Student: The target is a ribonuclease P protein component from Spirochaetales: MGFGFSKDKRITESFEISKLFREGECFSCYGARLFLRSNGLEFNRVVFTLSRKYGTAVERNRSKRLSRECYRLIQNDLNQGFDFSLLVYPGNDTFLHRKNQIESLFSKAGILIKN

The starting binder is an antibody Fv: VH: EVQLVQSGAEVKKPGASVKVSCKASGYTFTNHALYWVRQAPGQGLEWIGEIKLYVMNKNFNEKFKSRATLTVDTSTSTAYLELSSLRSEDTAVYYCARGRNYHYWGQGTLVTVSS VL: DIQMTQSPSSLSASVGDRVTITCKASQNVDGELAWFQQKPGKAPKGLIYSASSLVSGVPSRFSGSGSGTDFTLTISSLQPEDFATYYCQQYNSRQFTFGQGTKVEIK

The two are predicted to dock like this:
């Protein structure tokens, strides 16, 4: 049984989030982007973000929830020591599509341990 | 300012090896990928391979995989391409470049392979 | 491997002309496409990444568009310093590939 997705594994400070978007390496797939940089910790931290005109509050909350659920399932399959921002654009908000987006991005970054 | 400075021109005989260096400055060396590209005289660009420094992961063009070696020295912020078993068709300018965001290229290193 | 085909292979144009270069991928590359400029005897210079994102310091007359398989580099008003060879590159697959290049010459 894996450890749950805790609050201390989220990036909450705006200056850290800004630095990630400004200085992080960017990976893209259809409908999403991943920004990545080393953080100097023994674990990964993540922020779930959406494009500015993503949709209604309900749609935005549902999309972020999908991202969190998909991330939780793969978080133990990643190299550790990185800060990520997962930026999602409007589109197909199914669990399968989001899972494929996230797996593709981490694979492109080269930090997905499972081949 | 981001800079990639490469080693000087080389002349080699068929069957020899060459090792081209690429010294990086102006950014955190281990937060990005470097990749290598070559260009034969009068020809287009050909990708050789990449090294993702943040996880030390390598990926090669299959054409070069058996002959190319990518290494780094993080203490000097220097990347190296070694190409073995040289042939006359390996005569080219060899470039290093930074990451998937492609802002920055080295000045190139001419390698001439002749008997 | 994903083949990248540029059109045209060369073109002649005058200062002030609008120039359009296309790049077609044999398979979907999402938006993972870059454009480069190269002048004789010089290293390539990045212009566009992620299909449409302008590299810092590149003049705004350069723009990129497209997704999937069909991509375009546009120079809105050609300048004397823009006479060069242009390359597209996909970096979506593990086997990165370049287009064959498009030479832009003075008319």
């Amino acid at each position: 049984m894996g450890f749950g997705f805790s609050k201390d594994k989220r990036i909450t400070e705006s200056f850290e989030i800004s630095k990630l978007f400004r200085e992080g390496e960017c990976f893209s797939c259809y409908g999403a982007r991943l920004f990545l940089r080393s953080n100097g910790l023994e674990f990964n931290r993540v922020v779930f973000t959406l494009s500015r005109k993503y949709g209604t509050a309900v749609e935005r909350n549902r999309s972020k929830r999908l991202s969190r659920e998909c991330y939780r399932l793969i978080q133990n399959d990643l190299n550790q020591g990185f800060d990520f921002s997962l930026l999602v654009y409007p589109g197909n908000d199914t669990f399968l599509h989001r899972k494929n987006q996230i797996e593709s991005l981490f694979s492109k970054a080269g930090i997905l341990i499972k081949n | 300012e981001v800079q990639l400075v490469q080693s000087g021109a080389e002349v080699k005989k068929p069957g020899a090896s060459v090792k081209v260096s690429c010294k990086a400055s102006g950014y955190t060396f281990t937060n990005h990928a470097l990749y290598w590209v070559r260009q034969a005289p009068g020809q287009g660009l050909e990708w050789i391979g990449e090294i993702k420094l943040y996880v030390m992961n390598k990926n090669f063009n299959e054409k070069f995989k058996s002959r190319a070696t990518l290494t780094v020295d993080t203490s000097t912020s220097t990347a190296y391409l070694e190409l073995s078993s040289l042939r006359s068709e390996d005569t080219a300018v060899y470039y290093c470049a930074r990451g998937r965001n492609y802002h920055y290229w080295g000045q190139g290193t001419l390698v001439t392979v002749s008997s | 491997d994903i083949q990248m085909t540029q059109s045209p292979s060369s073109l002649s144009a005058s200062v002030g002309d609008r120039v359009t270069i296309t790049c077609k991928a044999s398979q979907n590359v999402d938006g993972e496409l870059a454009w480069f400029q190269q002048k004789p005897g010089k290293a390539p210079k990045g212009l566009i990444y992620s299909a449409s994102s302008l590299v810092s310091g590149v003049p705004s007359r350069f723009s990129g568009s497209g997704s999937g398989t069909d991509f375009t580099l546009t120079i809105s008003s050609l300048q004397p310093e823009d006479f060069a060879t242009y390359y597209c590159q996909q970096y979506n697959s593990r086997q990165f590939t370049f287009g064959q290049g498009t030479k832009v010459e003075i008319k």

How does it sit?

Tutor: All the structures and binding changes here are computed, with nothing measured. H: and L: mark the antibody's heavy and light chains, each numbered sequentially, and target residues have no prefix.

H:Y54 lies against L36 and F82 and hydrogen-bonds to the A109 backbone. Nearby, H:V55 touches F82, while H:K52 meets A109 and the K108 backbone. H:N31 hydrogen-bonds to S38, and H:R100 rests on F27. In the light chain, L:D30 and L:E32 form salt bridges with K108, and L:N92 hydrogen-bonds to it.

Student: What happens with H:Y54R+L:S53Y?

Tutor: These replace the tyrosine on L36 and F82 and a serine that grazes R33. Computed binding goes down sharply, and no reliable pose emerges. A charged arginine probably suits that hydrophobic patch poorly, though either substitution could be responsible.

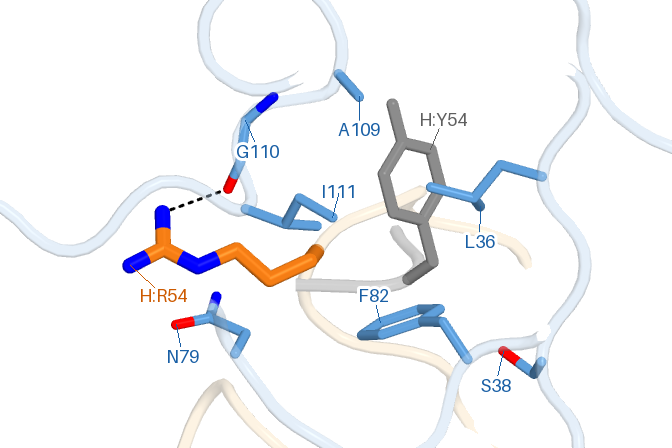
H:Y54R near L36, F82 and A109, with the old side chain gray, the new one orange and target residues blue. These views use one predicted model apiece and draw its polar contacts as dashes; the discussion ignores those that don't recur across predictions.

Student: And H:N31H+L:S50G?

Tutor: H:N31 bonds to S38, and L:S50 only brushes S28 and R33. The pair is computed to be unfavorable. Its placement is uncertain, so I can't say which contact suffers.

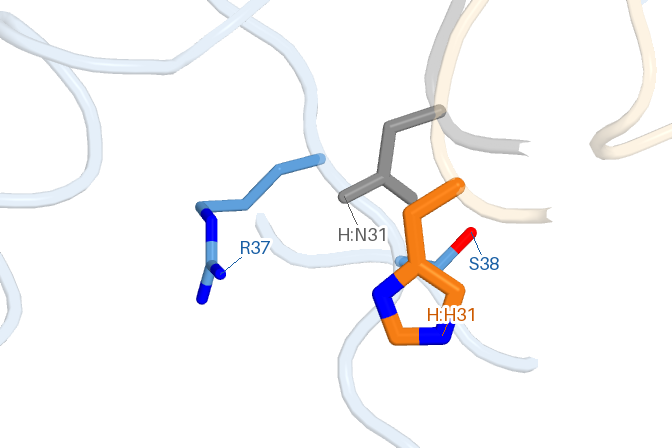
H:N31H beside R37 and S38.

Student: What about H:R100H, at the residue resting on F27?

Tutor: The modelled interaction gets much weaker, with no dependable arrangement of the complex. Arginine can lay its long chain and flat, charged tip against an aromatic ring, and histidine may lack the reach.

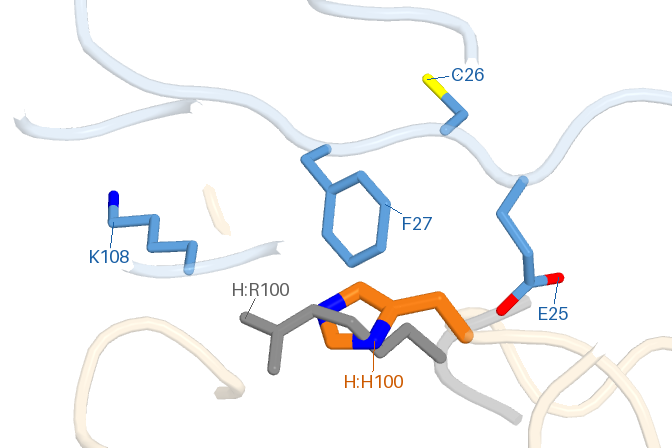
H:R100H with E25, C26, F27 and K108.

Student: How does H:N31E fare, replacing the hydrogen-bond partner of S38?

Tutor: It is predicted to strengthen binding and becomes the parent sequence. The glutamate still touches S38 and forms a salt bridge with R37, while the H:A33 backbone gains a hydrogen bond to E25. Pairing an acid with the target's arginine is the likely benefit.

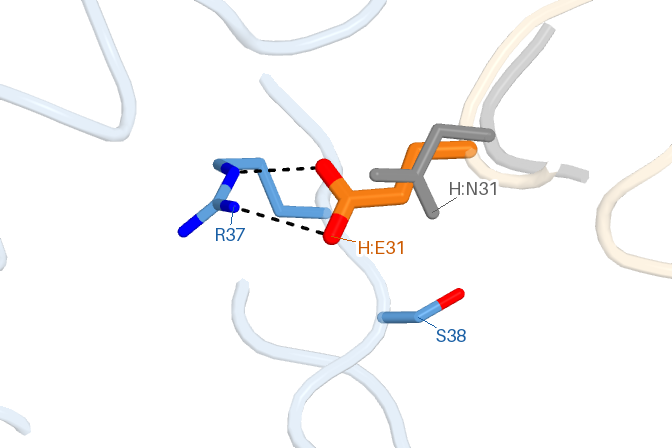
H:N31E next to R37 and S38.

Student: From that parent, what does H:V55G+L:Y49R do?

Tutor: H:V55 now skims F82, G110 and I111, and the framework residue L:Y49 has no consistent target contact. This variant is expected to be a much weaker binder, and its position is unresolved. Such light contacts don't explain the loss, although glycine might loosen the loop carrying H:Y54.

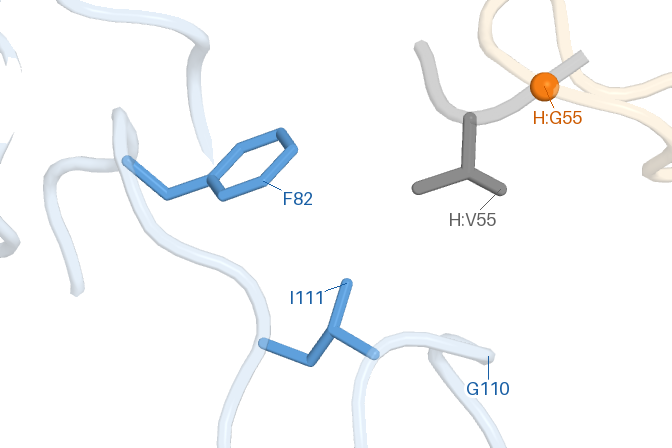
H:V55G overlaid on the parent's pose, near F82, G110 and I111.

Student: What about H:Y54D alone?

Tutor: In this parent the tyrosine contacts L36, F82 and I111 and bonds to the A109 backbone. Replacing it is computed to be highly unfavorable, leaving no trustworthy pose. Aspartate is probably too short to cover the patch, and burying its charge would be costly.

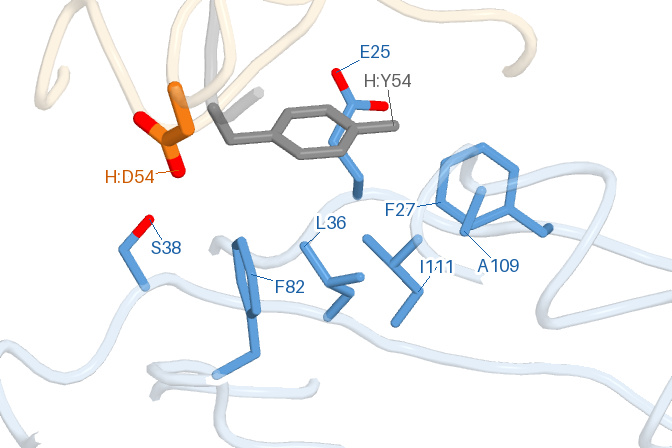
H:Y54D overlaid on the parent's pose, among F27, L36, F82, A109 and I111.

Student: And H:V55Y+L:Y49I?

Tutor: Again, the valine only skims the target and L:Y49 makes no lasting contact. Computed binding drops steeply, without a credible docking position. A ring at H:55 could crowd the site, or L:Y49 could support the antibody's own loops. Both variants at these positions change them together, so the causes stay entangled.

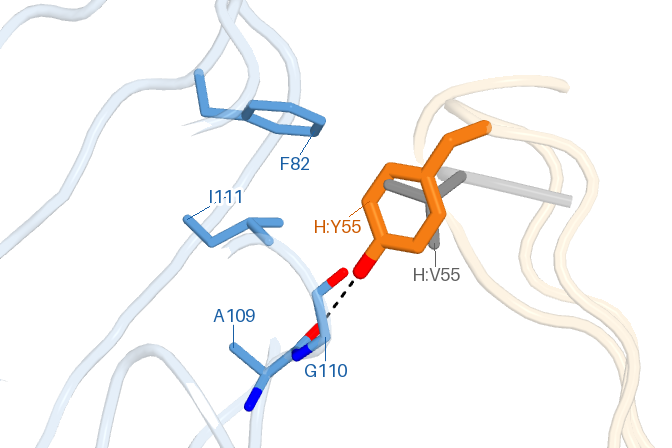
H:V55Y near F82, A109, G110 and I111.

Student: What does lengthening an acid with L:D30E do?

Tutor: In the current parent, L:D30 just grazes Y30. Computed binding is essentially unchanged, so the aspartate stays. Glutamate contacts C29 and forms a salt bridge with K108, but aspartate does the same in the starting design, which suggests either acid can serve.

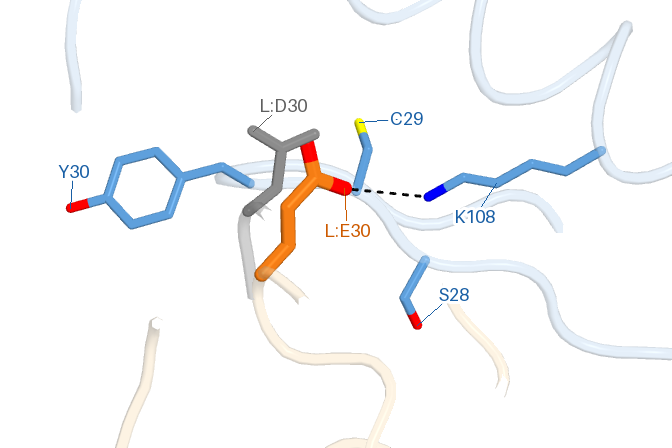
L:D30E with S28, C29, Y30 and K108.

Student: How about H:H32K+H:Y54W?

Tutor: H:H32 hydrogen-bonds to E25 and the E23 backbone, and H:Y54 covers L36, F82 and I111. The modelled interaction gets stronger, making this the new parent sequence.

Lysine keeps the E23 bond and forms a salt bridge with E25. Tryptophan retains L36, F82 and the A109 backbone bond, trading I111 for E25 and F27. The charge pair and broader ring plausibly outweigh what is lost elsewhere: the H:A33 bond to E25, the L:S53 bond to R33 and the packing of L:E32 against K108. Neither substitution can take the credit alone.

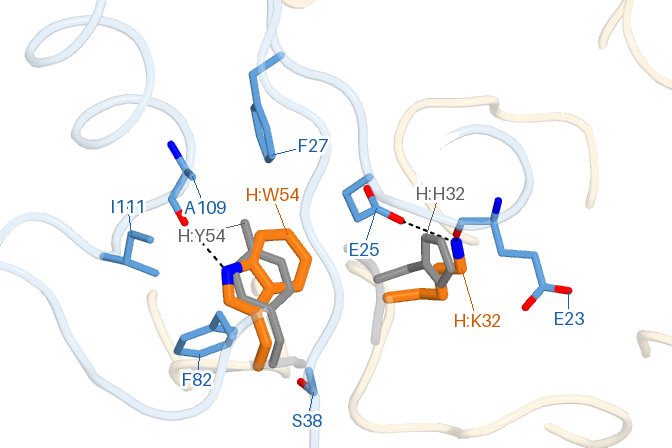
H:H32K+H:Y54W with E23, E25, F27, F82 and A109.

Student: What if H:K52D reverses the charge on the residue against A109?

Tutor: That is predicted to weaken binding greatly, and the complex has no well-defined pose. Aspartate may be too short to reach A109, and its charge may sit badly near backbone carbonyl oxygens.

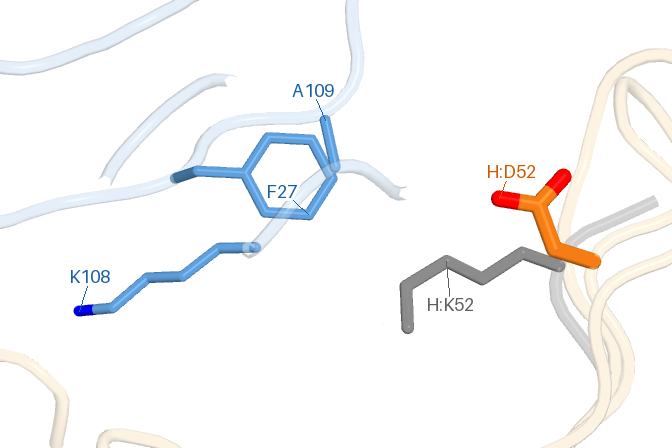
H:K52D overlaid on the parent's pose, near F27, K108 and A109.

Student: And H:V55I+H:M56G?

Tutor: H:V55 now leans on G110, while H:M56 has no regular target partner. The modelled interaction stays about level, and the parent is kept. Isoleucine reaches N79 and F82, and H:N57 gains a bond to the G110 backbone. Added glycine flexibility might offset those contacts, or they may simply be worth little.

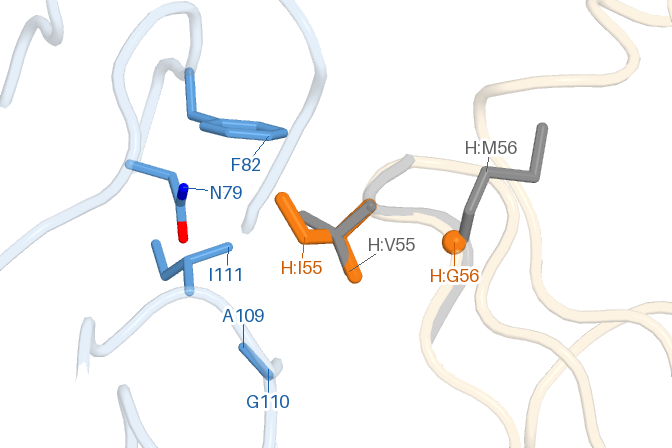
H:V55I+H:M56G near N79, F82 and G110.

Student: What comes of H:E31Y+L:E32Y?

Tutor: H:E31 pairs with R37, while L:E32 pairs with K108 and bonds to the S28 backbone. Computed binding falls a long way, and the antibody's placement is unclear. Tyrosines can't form those salt bridges and add bulk, which probably explains the drop without showing which site matters more.

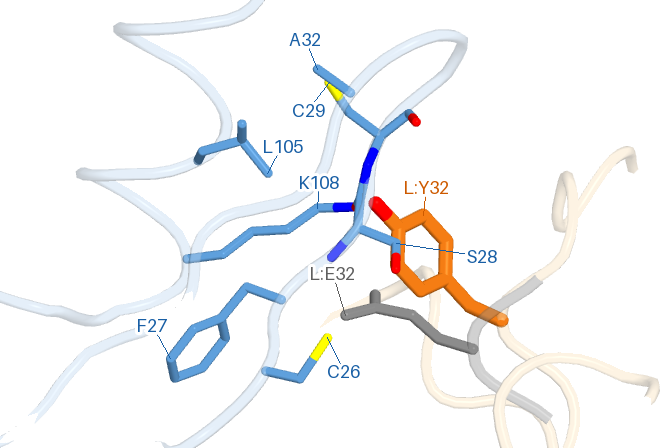
L:E32Y overlaid on the parent's pose, near F27, S28, C29 and K108.

Student: How does H:W54H+L:N92Y do?

Tutor: The tryptophan spans E25, F27, L36 and F82 and bonds to A109, whereas L:N92 now only brushes K108. The variant is expected to be a far weaker binder, with no convincing pose. Histidine's smaller, more polar ring may cover too little, though the new tyrosine could also interfere.

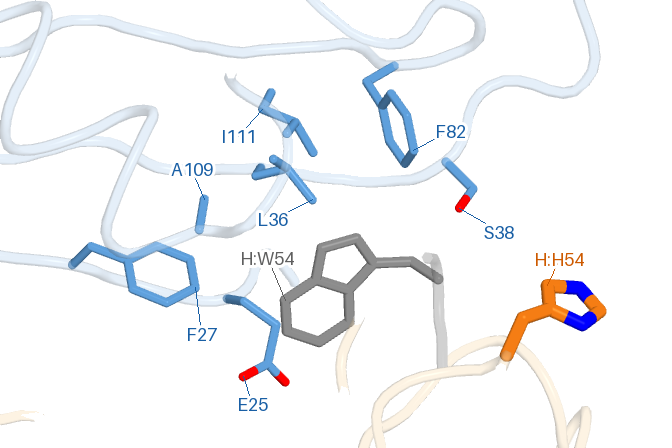
H:W54H overlaid on the parent's pose, with E25, F27, L36, F82 and A109.

Student: And H:W54V+H:G99N?

Tutor: These replace the same tryptophan and a glycine in slight contact with E25. The combination is computed to be strongly unfavorable, and its geometry is uncertain. Valine is hydrophobic but small, so the patch may need a large ring. Asparagine could also strain the loop leading to H:R100.

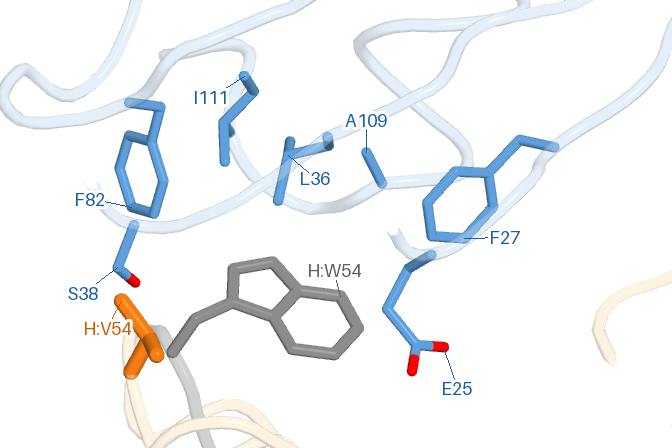
H:W54V overlaid on the parent's pose, with F27, L36, F82 and I111.

Student: What about H:V55I+L:A51I?

Tutor: The valine leans on G110, and L:A51 has no steady hold on the target. Computed binding goes up, and this becomes the parent sequence. H:I55 rests against N79, and L:I51 lightly touches Y30. Hydrogen bonds appear from H:K32 to the G24 backbone, L:S50 to S28 and L:S53 to R33, suggesting a subtle reseating. H:V55I brings no net gain alongside H:M56G, so L:A51I may matter, but neither is tested alone.

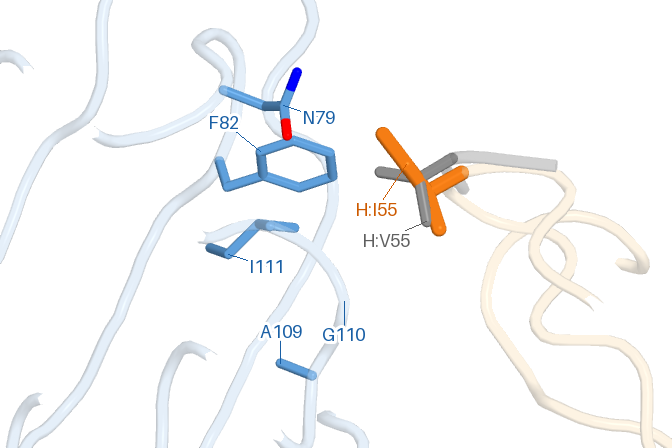
H:V55I near N79, F82 and G110.

Student: What happens with H:Y102L+L:S53T?

Tutor: H:Y102 has no persistent target contact, and L:S53 bonds to R33. The pair is predicted to weaken binding. Threonine keeps the R33 bond and leucine stays off the target, but H:R100 stops packing against E25, and H:E31 comes close to the like-charged E23. Perhaps the tyrosine helps position the heavy-chain loops, though threonine's role can't be excluded.

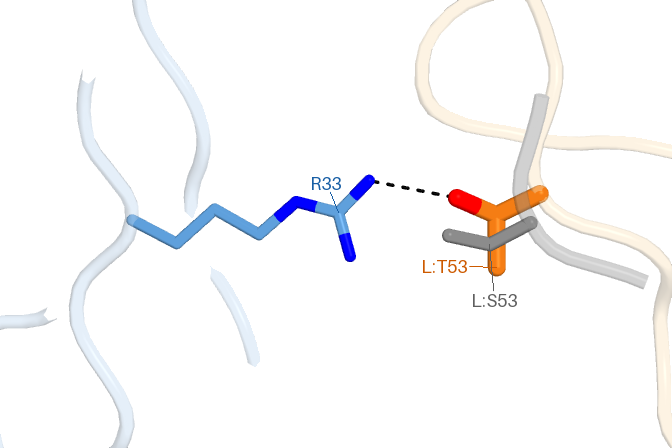
L:S53T beside R33.

Student: Which design is best overall?

Tutor: The one carrying H:N31E+H:H32K+H:Y54W+H:V55I+L:A51I: VH: EVQLVQSGAEVKKPGASVKVSCKASGYTFTEKALYWVRQAPGQGLEWIGEIKLWIMNKNFNEKFKSRATLTVDTSTSTAYLELSSLRSEDTAVYYCARGRNYHYWGQGTLVTVSS VL: DIQMTQSPSSLSASVGDRVTITCKASQNVDGELAWFQQKPGKAPKGLIYSISSLVSGVPSRFSGSGSGTDFTLTISSLQPEDFATYYCQQYNSRQFTFGQGTKVEIK

It is expected to be a much stronger binder than the starting design, although confidence in its modelled interface is only moderate.

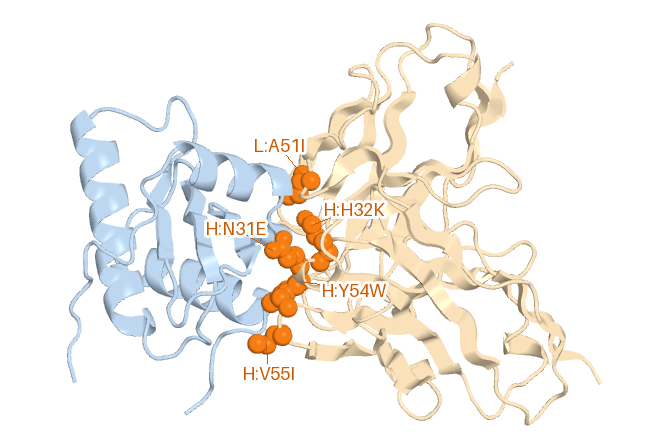
The final complex, with the target pale blue, the binder pale orange and side chains that differ from the start as orange spheres.

Student: So what does this target want from a binder?

Tutor: The predictions favor a large aromatic at H:54, with tryptophan covering F27, L36 and F82 and bonding to the A109 backbone. Around it they favor complementary charges: glutamate at H:31 for R37, lysine at H:32 for E25, and acids at L:30 and L:32 for K108. Long, basic side chains suit H:52, against A109, and H:100, against F27 and E25.

At the edges, the best design has isoleucines at H:55 and L:51, and serines at L:50 and L:53 bonding to S28 and R33. The evidence for these is less direct because they only change in pairs.

The predictions argue against small or charged residues at H:54, aspartate at H:52, histidine at H:100, and giving up the H:31 and L:32 acids together. They also suggest caution with L:Y49 and H:Y102, since variants that replace them lose computed binding even though neither steadily touches the target.